The target was a MADF domain-containing protein from Obtectomera.

Target sequence: MSISWSNEETFKFIDLYQSEPAIWDPNNALHKDKNKVNDAWNRIADSLQIPVSELKKKETLMSAFRMHLKKTRFDPIWYGRRRNL

Starting binder sequence: MDDFIETLRRLAEESGNPELVEKIVDFLERILRNADEDPDDEDGVDHLLFLLFLIMENLAPENAEELLRAFEESERVQEILRRFREREEEEE

The predicted pose of the binder on its target:
Amino acid sequence: MSISWSNEETFKFIDLYQSEPAIWDPNNALHKDKNKVNDAWNRIADSLQIPVSELKKKETLMSAFRMHLKKTRFDPIWYGRRRNL
Amino acid sequence: MDDFIETLRRLAEESGNPELVEKIVDFLERILRNADEDPDDEDGVDHLLFLLFLIMENLAPENAEELLRAFEESERVQEILRRFREREEEEE
């Protein structure tokens, strides 16, 4: 599973991602419309000339990254109580 | 924002590609604002972690460790994650 993008690919992805607020903006009218959100991901994949499955592999890495943080830090994300602020 | 965003911008200047990392930090700042305004949107956490991962891919290991410490120390970020954890439990 490749997780490494070039700088150029990452720039392009970030521009495309920002241009699709249906994906990331809860105030966007289409955010709750699963078909419209999926359409937005497909547009990004088409523009990058990669399969949408490669984009979804990146999202799977987010889950692995979260598990890595938990393993390394003994669950610092879920124990915010120790800050008590 | 806050000490976390300022830390990210400083680390971006030290990265091998400051223009790219600052662009990602700008977007991450927007995602954090969205999470404050709509705490019920779980997708915000996924987007936050995705952007954070992309930033870390562009940092030296010692700077990635500093980012993780700032992430852990940020009250605002930890509050967002706490709300995500609580909502996840309710939905299961």
């Amino acid at each position: 599973m490749s997780i490494s993008w070039s700088n150029e690919e990452t720039f392009k992805f970030i521009d495309l991602y920002q241009s699709e607020p249906a994906i990331w903006d809860p105030n966007n009218a289409l955010h709750k419309d699963k078909n419209k959100v999926n359409d937005a991901w497909n547009r990004i994949a088409d523009s990058l000339q990669i399969p949408v499955s490669e984009l979804k592999k990146k999202e799977t890495l987010m889950s692995a990254f979260r598990m890595h943080l938990k393993k390394t830090r003994f669950d610092p994300i879920w124990y915010g109580r120790r800050r008590n602020l | 924002m806050d000490d976390f965003i300022e830390t990210l911008r400083r680390l971006a200047e030290e990265s091998g590609n400051p223009e790219l990392v600052e662009k990602i930090v700008d977007f991450l700042e927007r995602i954090l604002r969205n999470a404050d305004e709509d705490p019920d949107d779980e997708d915000g956490v996924d987007h936050l972690l995705f952007l954070l991962f992309l930033i870390m891919e562009n940092l030296a290991p010692e700077n990635a460790e500093e980012l993780l410490r700032a992430f852990e120390e940020s009250e605002r970020v930890q509050e967002i994650l706490r709300r995500f954890r609580e909502r996840e439990e309710e939905e299961e």

All structures and outcomes below came from computational prediction, and none was measured in an assay.

## Mutant 1: E19G and E72P

In the binder, Glu19 of helix 2 grazed the target's Phe11, and Glu72 of helix 4 formed a salt bridge with its Arg73. With E19G and E72P introduced, the predicted verdict was severe impairment relative to the starting design. No reliable pose emerged. Glycine and proline both destabilize helices, so either may have been responsible.

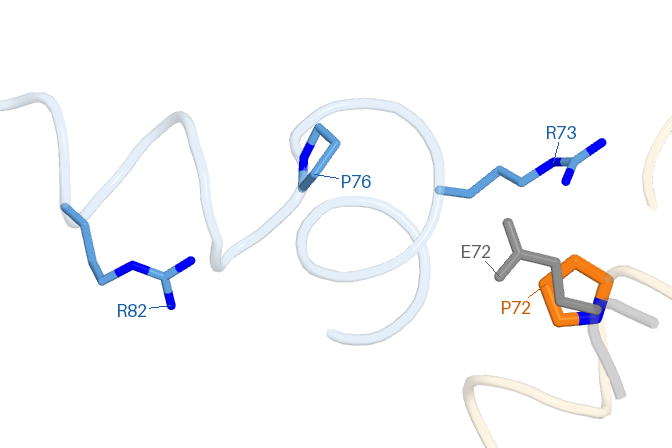
E72P near target Arg73, Pro76 and Arg82, with the old side chain gray, the new one orange and target residues blue. The close-ups each come from a single predicted structure, whose polar contacts are dashed; the description keeps to bonds found in a majority of the models.

## Mutant 2: M56V and R82S

Met56, in binder helix 3, rested against target Phe65, while binder Arg82 had no lasting partner. Carrying M56V and R82S, the binder was predicted to bind worse than the starting design. Its placement was uncertain, but the shorter, branched valine may have reached the aromatic ring less well.

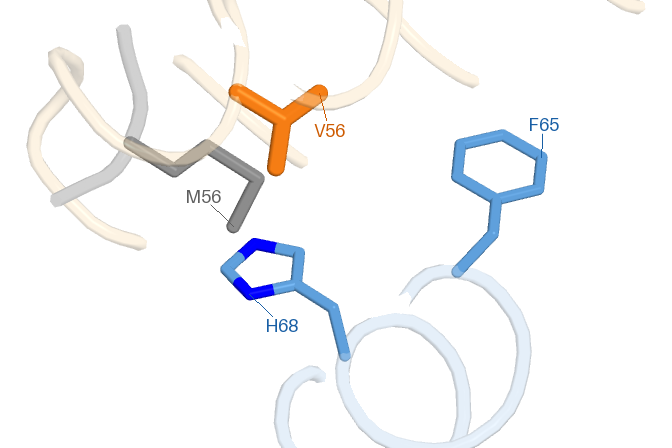
M56V beside target Phe65 and His68.

## Mutant 3: F27W and E37P

In binder helix 2, Phe27 lay against target Tyr17, Gln18 and Trp24, and Glu37 brushed target Asn27. The F27W, E37P variant appeared in the model to bind far less strongly than the starting design, and could not be placed reliably. Tryptophan may have crowded this aromatic patch, or proline may have distorted the end of the helix.

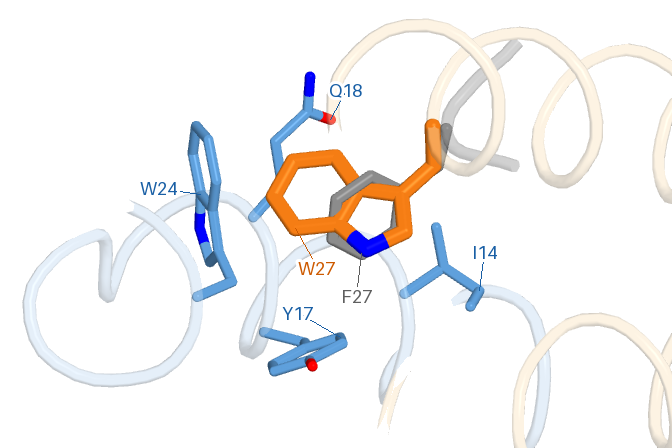
F27W among target Ile14, Tyr17, Gln18 and Trp24.

## Mutant 4: K23D, H47Q and F71I

Binder Lys23 lay across target Phe11 and Ile14 and paired with Asp15. Binder His47 nestled against target Tyr17, Ile23 and Trp24, hydrogen bonding to Tyr17 and the Ile23 backbone, while binder Phe71 had no steady contact. Together, K23D, H47Q and F71I worsened predicted binding greatly, leaving no dependable pose. Aspartate would face a like charge, and glutamine lacks histidine's flat ring, so both were plausible causes.

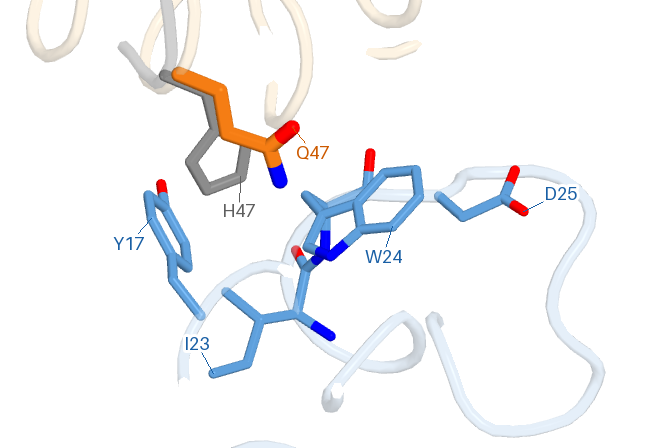
H47Q laid onto the earlier pose, with target Tyr17, Ile23, Trp24 and Asp25.

## Mutant 5: R30T and E88A

Arg30 of binder helix 2 leaned on target Trp24, and Glu88 of helix 5 had no regular partner. When R30T and E88A were applied, predicted binding persisted about unchanged, and the starting design was retained. Thr30 still met Trp24, and Ala88 touched target Lys70. The Trp24 contact apparently did not require a long, charged side chain.

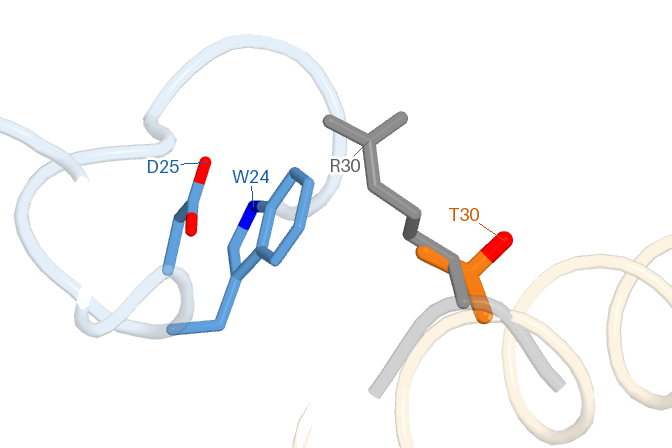
R30T beside target Trp24 and Asp25.

## Mutant 6: E37S and F53M

Binder Glu37 lightly touched target Asn27, and Phe53 of helix 3 sat against target Ile3, Leu61 and Phe65. With the starting design as the baseline, E37S and F53M kept predicted affinity about level and were not adopted. Ser37 made no steady contact and Met53 only grazed Leu61, while binder Asp46, Leu81 and Glu88 found new partners. The ring at position 53 seemed dispensable, perhaps because those contacts compensated.

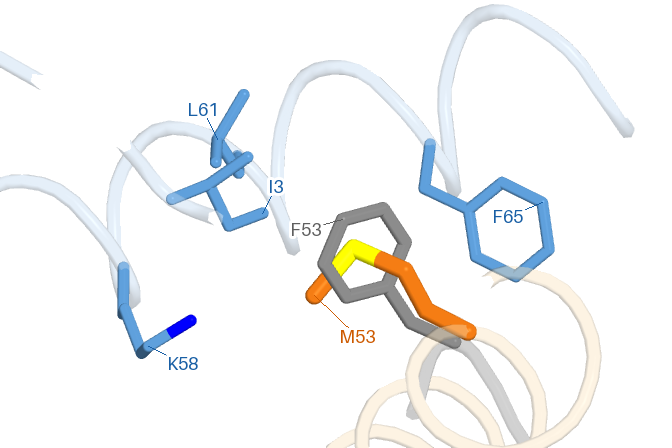
F53M near target Ile3, Lys58, Leu61 and Phe65.

## Mutant 7: D43Q and L54E

In binder helix 3, Asp43 touched target His31 and Leu54 lay against target Phe13. Introducing D43Q and L54E brought a large predicted impairment, with no credible pose. Burying a carboxylate against an aromatic ring is costly, which made L54E the likelier cause, although it was not tested alone.

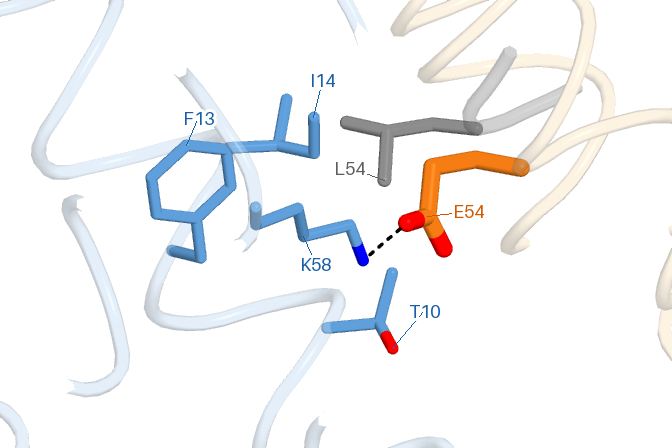
L54E near target Thr10, Phe13, Ile14 and Lys58.

## Mutant 8: H47D, L49F and L52I

Binder His47 was hydrogen bonded within the target's Tyr17, Ile23 and Trp24 patch. Further along helix 3, Leu49 met target Phe65 and Arg66, and Leu52 skimmed Phe65. Carrying H47D, L49F and L52I, the binder was expected to bind far worse than the starting design. No pose could be trusted. Both replacements of His47 had now accompanied large losses, suggesting that its ring and hydrogen bonds mattered, though other changes were present each time.

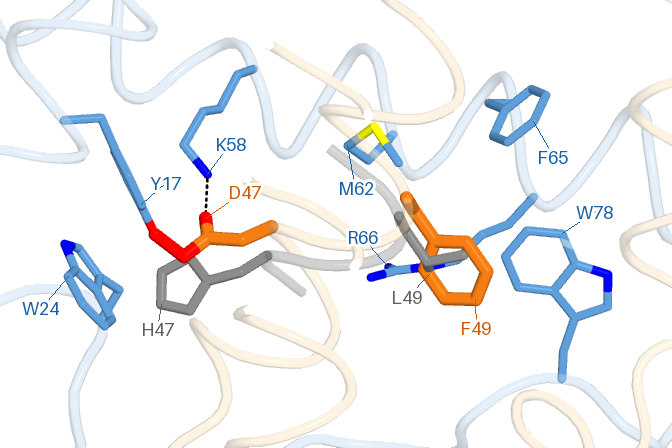
H47D and L49F with target residues including Tyr17, Trp24, Phe65 and Arg66.

## Mutant 9: E37A, E73R and E75Y

Binder Glu37 just reached target Asn27, while binder Glu73 and Glu75 had no stable contacts. The E37A, E73R, E75Y variant was modelled to bind about as strongly as the starting design, which stayed in place. None of the new residues engaged the target, though binder Glu88 gained a salt bridge to target Arg66. Since serine and alanine were both tolerated at position 37, losing that glutamate was unlikely to explain mutant 3.

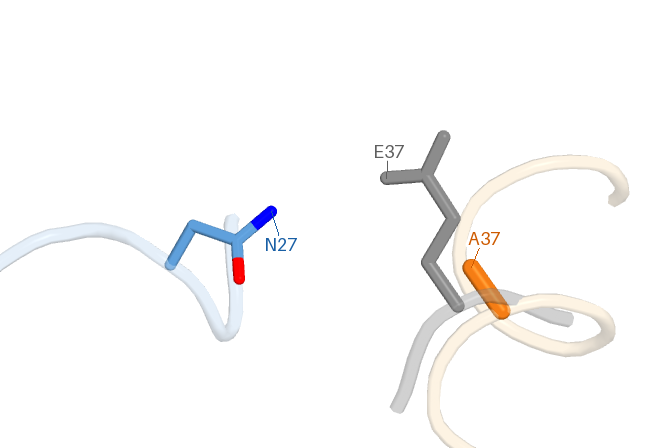
E37A beside target Asn27.

## Mutant 10: D38H and F53G

Asp38, in the binder loop after helix 2, touched target Pro26, and binder Phe53 contacted target Ile3, Leu61 and Phe65. Under D38H and F53G, predicted binding improved, and this mutant became the best design so far. His38 kept the Pro26 contact and added a hydrogen bond to target Asn27, while Gly53 only brushed target Met62. The pose shifted, and binder Phe50 gained contact with target Glu59. The new bond, the room left by the ring, or both may have allowed a better fit.

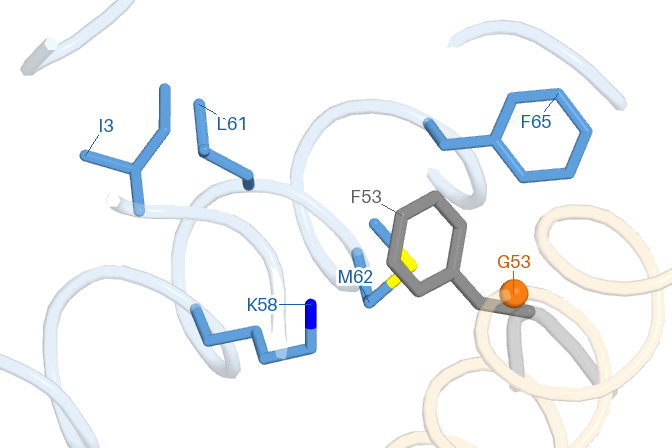
F53G near target Ile3, Lys58, Leu61, Met62 and Phe65.

## Mutant 11: L49K, A64R and F84I

Binder Leu49 and Phe84 both rested on target Arg66, and binder Ala64 had no steady contact. When L49K, A64R and F84I were applied, predicted binding strengthened, and all three were carried forward. In another shift of pose, Lys49 met target Ser63 and Trp78 and hydrogen bonded to the backbone of Ile77 and Trp78. Ile84 touched Ile77, Arg64 remained free, and binder Leu48, Leu52 and Phe71 gathered around Trp78. Lysine, with a nonpolar stem and a hydrogen-bonding tip, may have helped secure this new hydrophobic cluster.

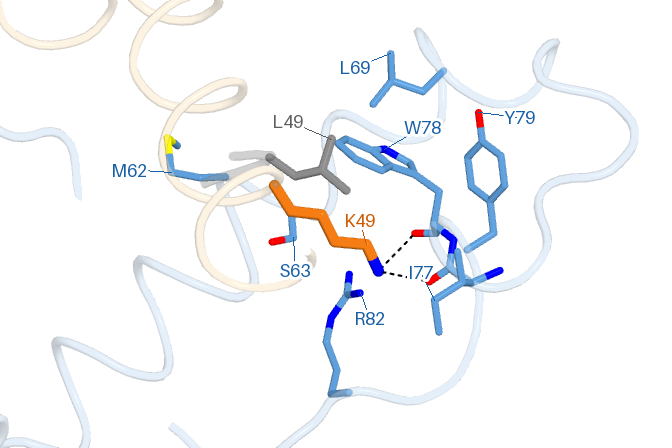
L49K with target residues including Ser63, Ile77 and Trp78.

## Mutant 12: F27V and F50H

Binder Phe27 covered target Tyr17, Gln18 and Trp24, and Phe50 of helix 3 lay among target Phe13, Tyr17, Lys58, Glu59 and Met62. Against the best design so far, F27V and F50H lowered predicted affinity sharply, and no convincing pose remained. Valine would fill less space, and histidine would bring polarity to a largely nonpolar site. Mutants with larger and smaller residues at position 27 had both fared badly, hinting at a close fit for phenylalanine.

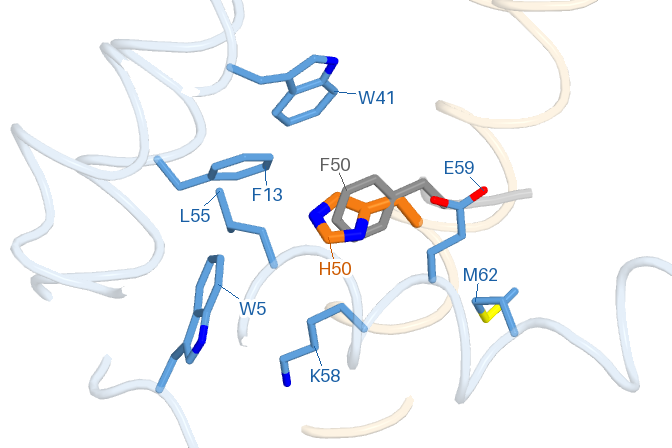
F50H with target residues including Phe13, Lys58, Glu59 and Met62.

## Mutant 13: K49L and L81H

Binder Lys49 touched target Ser63 and Trp78 and bonded to the Ile77 and Trp78 backbone, while binder Leu81 also lay against Trp78. With K49L and L81H introduced, the predicted verdict was impairment relative to mutant 11. Leu49 met target Met62, Phe65 and Arg66 instead, and binder Leu48 and Leu52 lost Trp78. His81 touched Ile77 and Trp78 and hydrogen bonded to target Asp75, apparently without making up the loss. This supported a role for Lys49, although the reversion was not isolated.

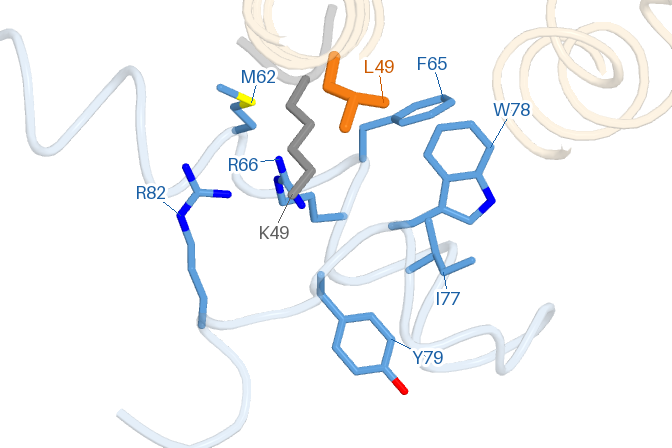
K49L with target residues including Met62, Phe65, Arg66 and Trp78.

## Mutant 14: L54R and R85N

Binder Leu54 sat against target Phe13 and Met62, and binder Arg85 against target Pro76 and Ile77. Carrying L54R and R85N, the binder was predicted to bind far worse than the best design so far. Arg54 met target Trp5 and hydrogen bonded to the backbone of target Glu54 and Lys57, while Asn85 bonded to target Arg66. The pose moved, and binder Asn17, Glu19 and Leu20 lost contacts on the target's first helix. Taken with mutant 7, this suggested that position 54 suited neither charge.

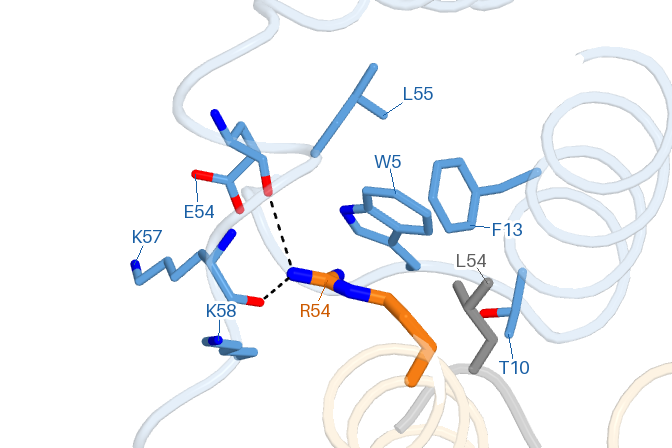
L54R, with the old binder laid onto the new pose, near target Trp5, Phe13, Glu54 and Lys57.

## Mutant 15: E42F and E88D

Glu42, at the start of binder helix 3, grazed target Arg83, while binder Glu88 touched target Ile77 and formed salt bridges with Arg81 and Arg83. The E42F, E88D variant appeared in the model to bind less strongly than mutant 11. Phe42 found no partner, Asp88 merely brushed Ile77, and binder Asp41 lost target Pro26 and His31. Aspartate was probably too short to reach the arginines. The earlier tolerance of E88A dated from before these bridges formed.

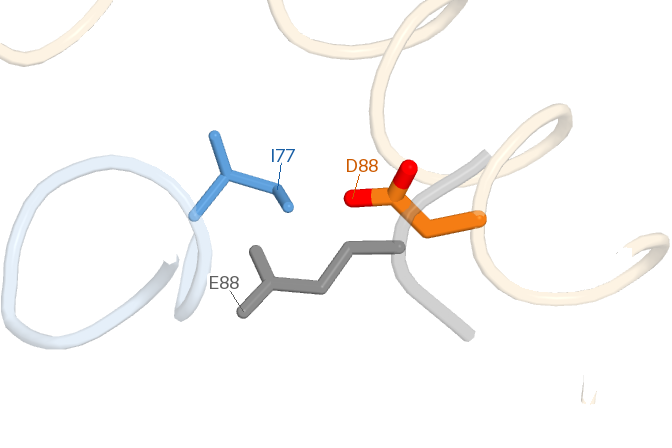
E88D beside target Ile77, with the old binder laid onto the new pose.

## Mutant 16: E42P and E75P

Binder Glu42 lightly contacted target Arg83, and Glu75 of helix 5 had no lasting contact. With E42P and E75P, predicted binding improved over mutant 11, and both changes were kept. Pro42 lay against target Arg81 and hydrogen bonded to it through the backbone. Pro75 stayed clear of the target, and binder Asp41 lost its packing against target His31. Proline is well tolerated in the first turn of a helix and may have steadied the backbone facing Arg81, though the two contributions could not be separated.

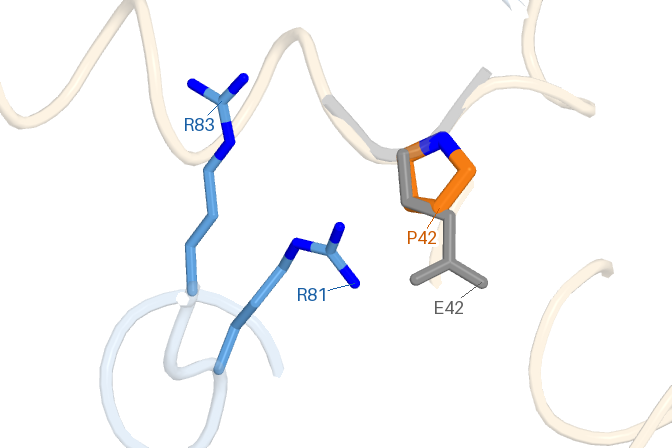
E42P beside target Arg81 and Arg83.

## What the predictions favored

Mutant 16 was the best design overall, with a confidently modelled interface and far better predicted binding than the start. It carried D38H, E42P, L49K, F53G, A64R, E75P and F84I.

Final binder sequence: MDDFIETLRRLAEESGNPELVEKIVDFLERILRNADEHPDDPDGVDHLKFLLGLIMENLAPENREELLRAFEESPRVQEILRRIREREEEEE

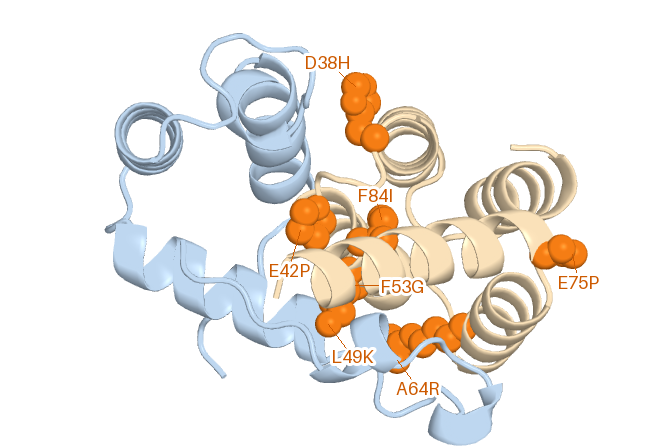
The final complex, with the target pale blue, the binder pale orange and side chains that differ from the start as orange spheres.

The predictions favored a largely nonpolar core on binder helices 2 and 3, though every inference rested on combined changes. This meant phenylalanine at 27 and 50, leucine at 54 and hydrogen-bonding histidine at 47, together covering target Phe13, Tyr17, Trp24 and Met62. A second cluster surrounded target Trp78, with hydrophobic residues at binder positions 48, 52 and 71 and lysine at 49 reaching the target backbone.

At the edges, the favored design placed Lys23 opposite target Asp15, His38 against target Pro26 and Asn27, and Pro42 with acidic Asp43, Asp46 and Glu88 around target Arg81. Binder positions 30, 37 and 53 tolerated smaller side chains. The predictions argued against charge at 54, resizing Phe27, replacing His47 or Phe50, shortening Met56 or the bridging Glu88, and placing proline beyond the first turn of a helix.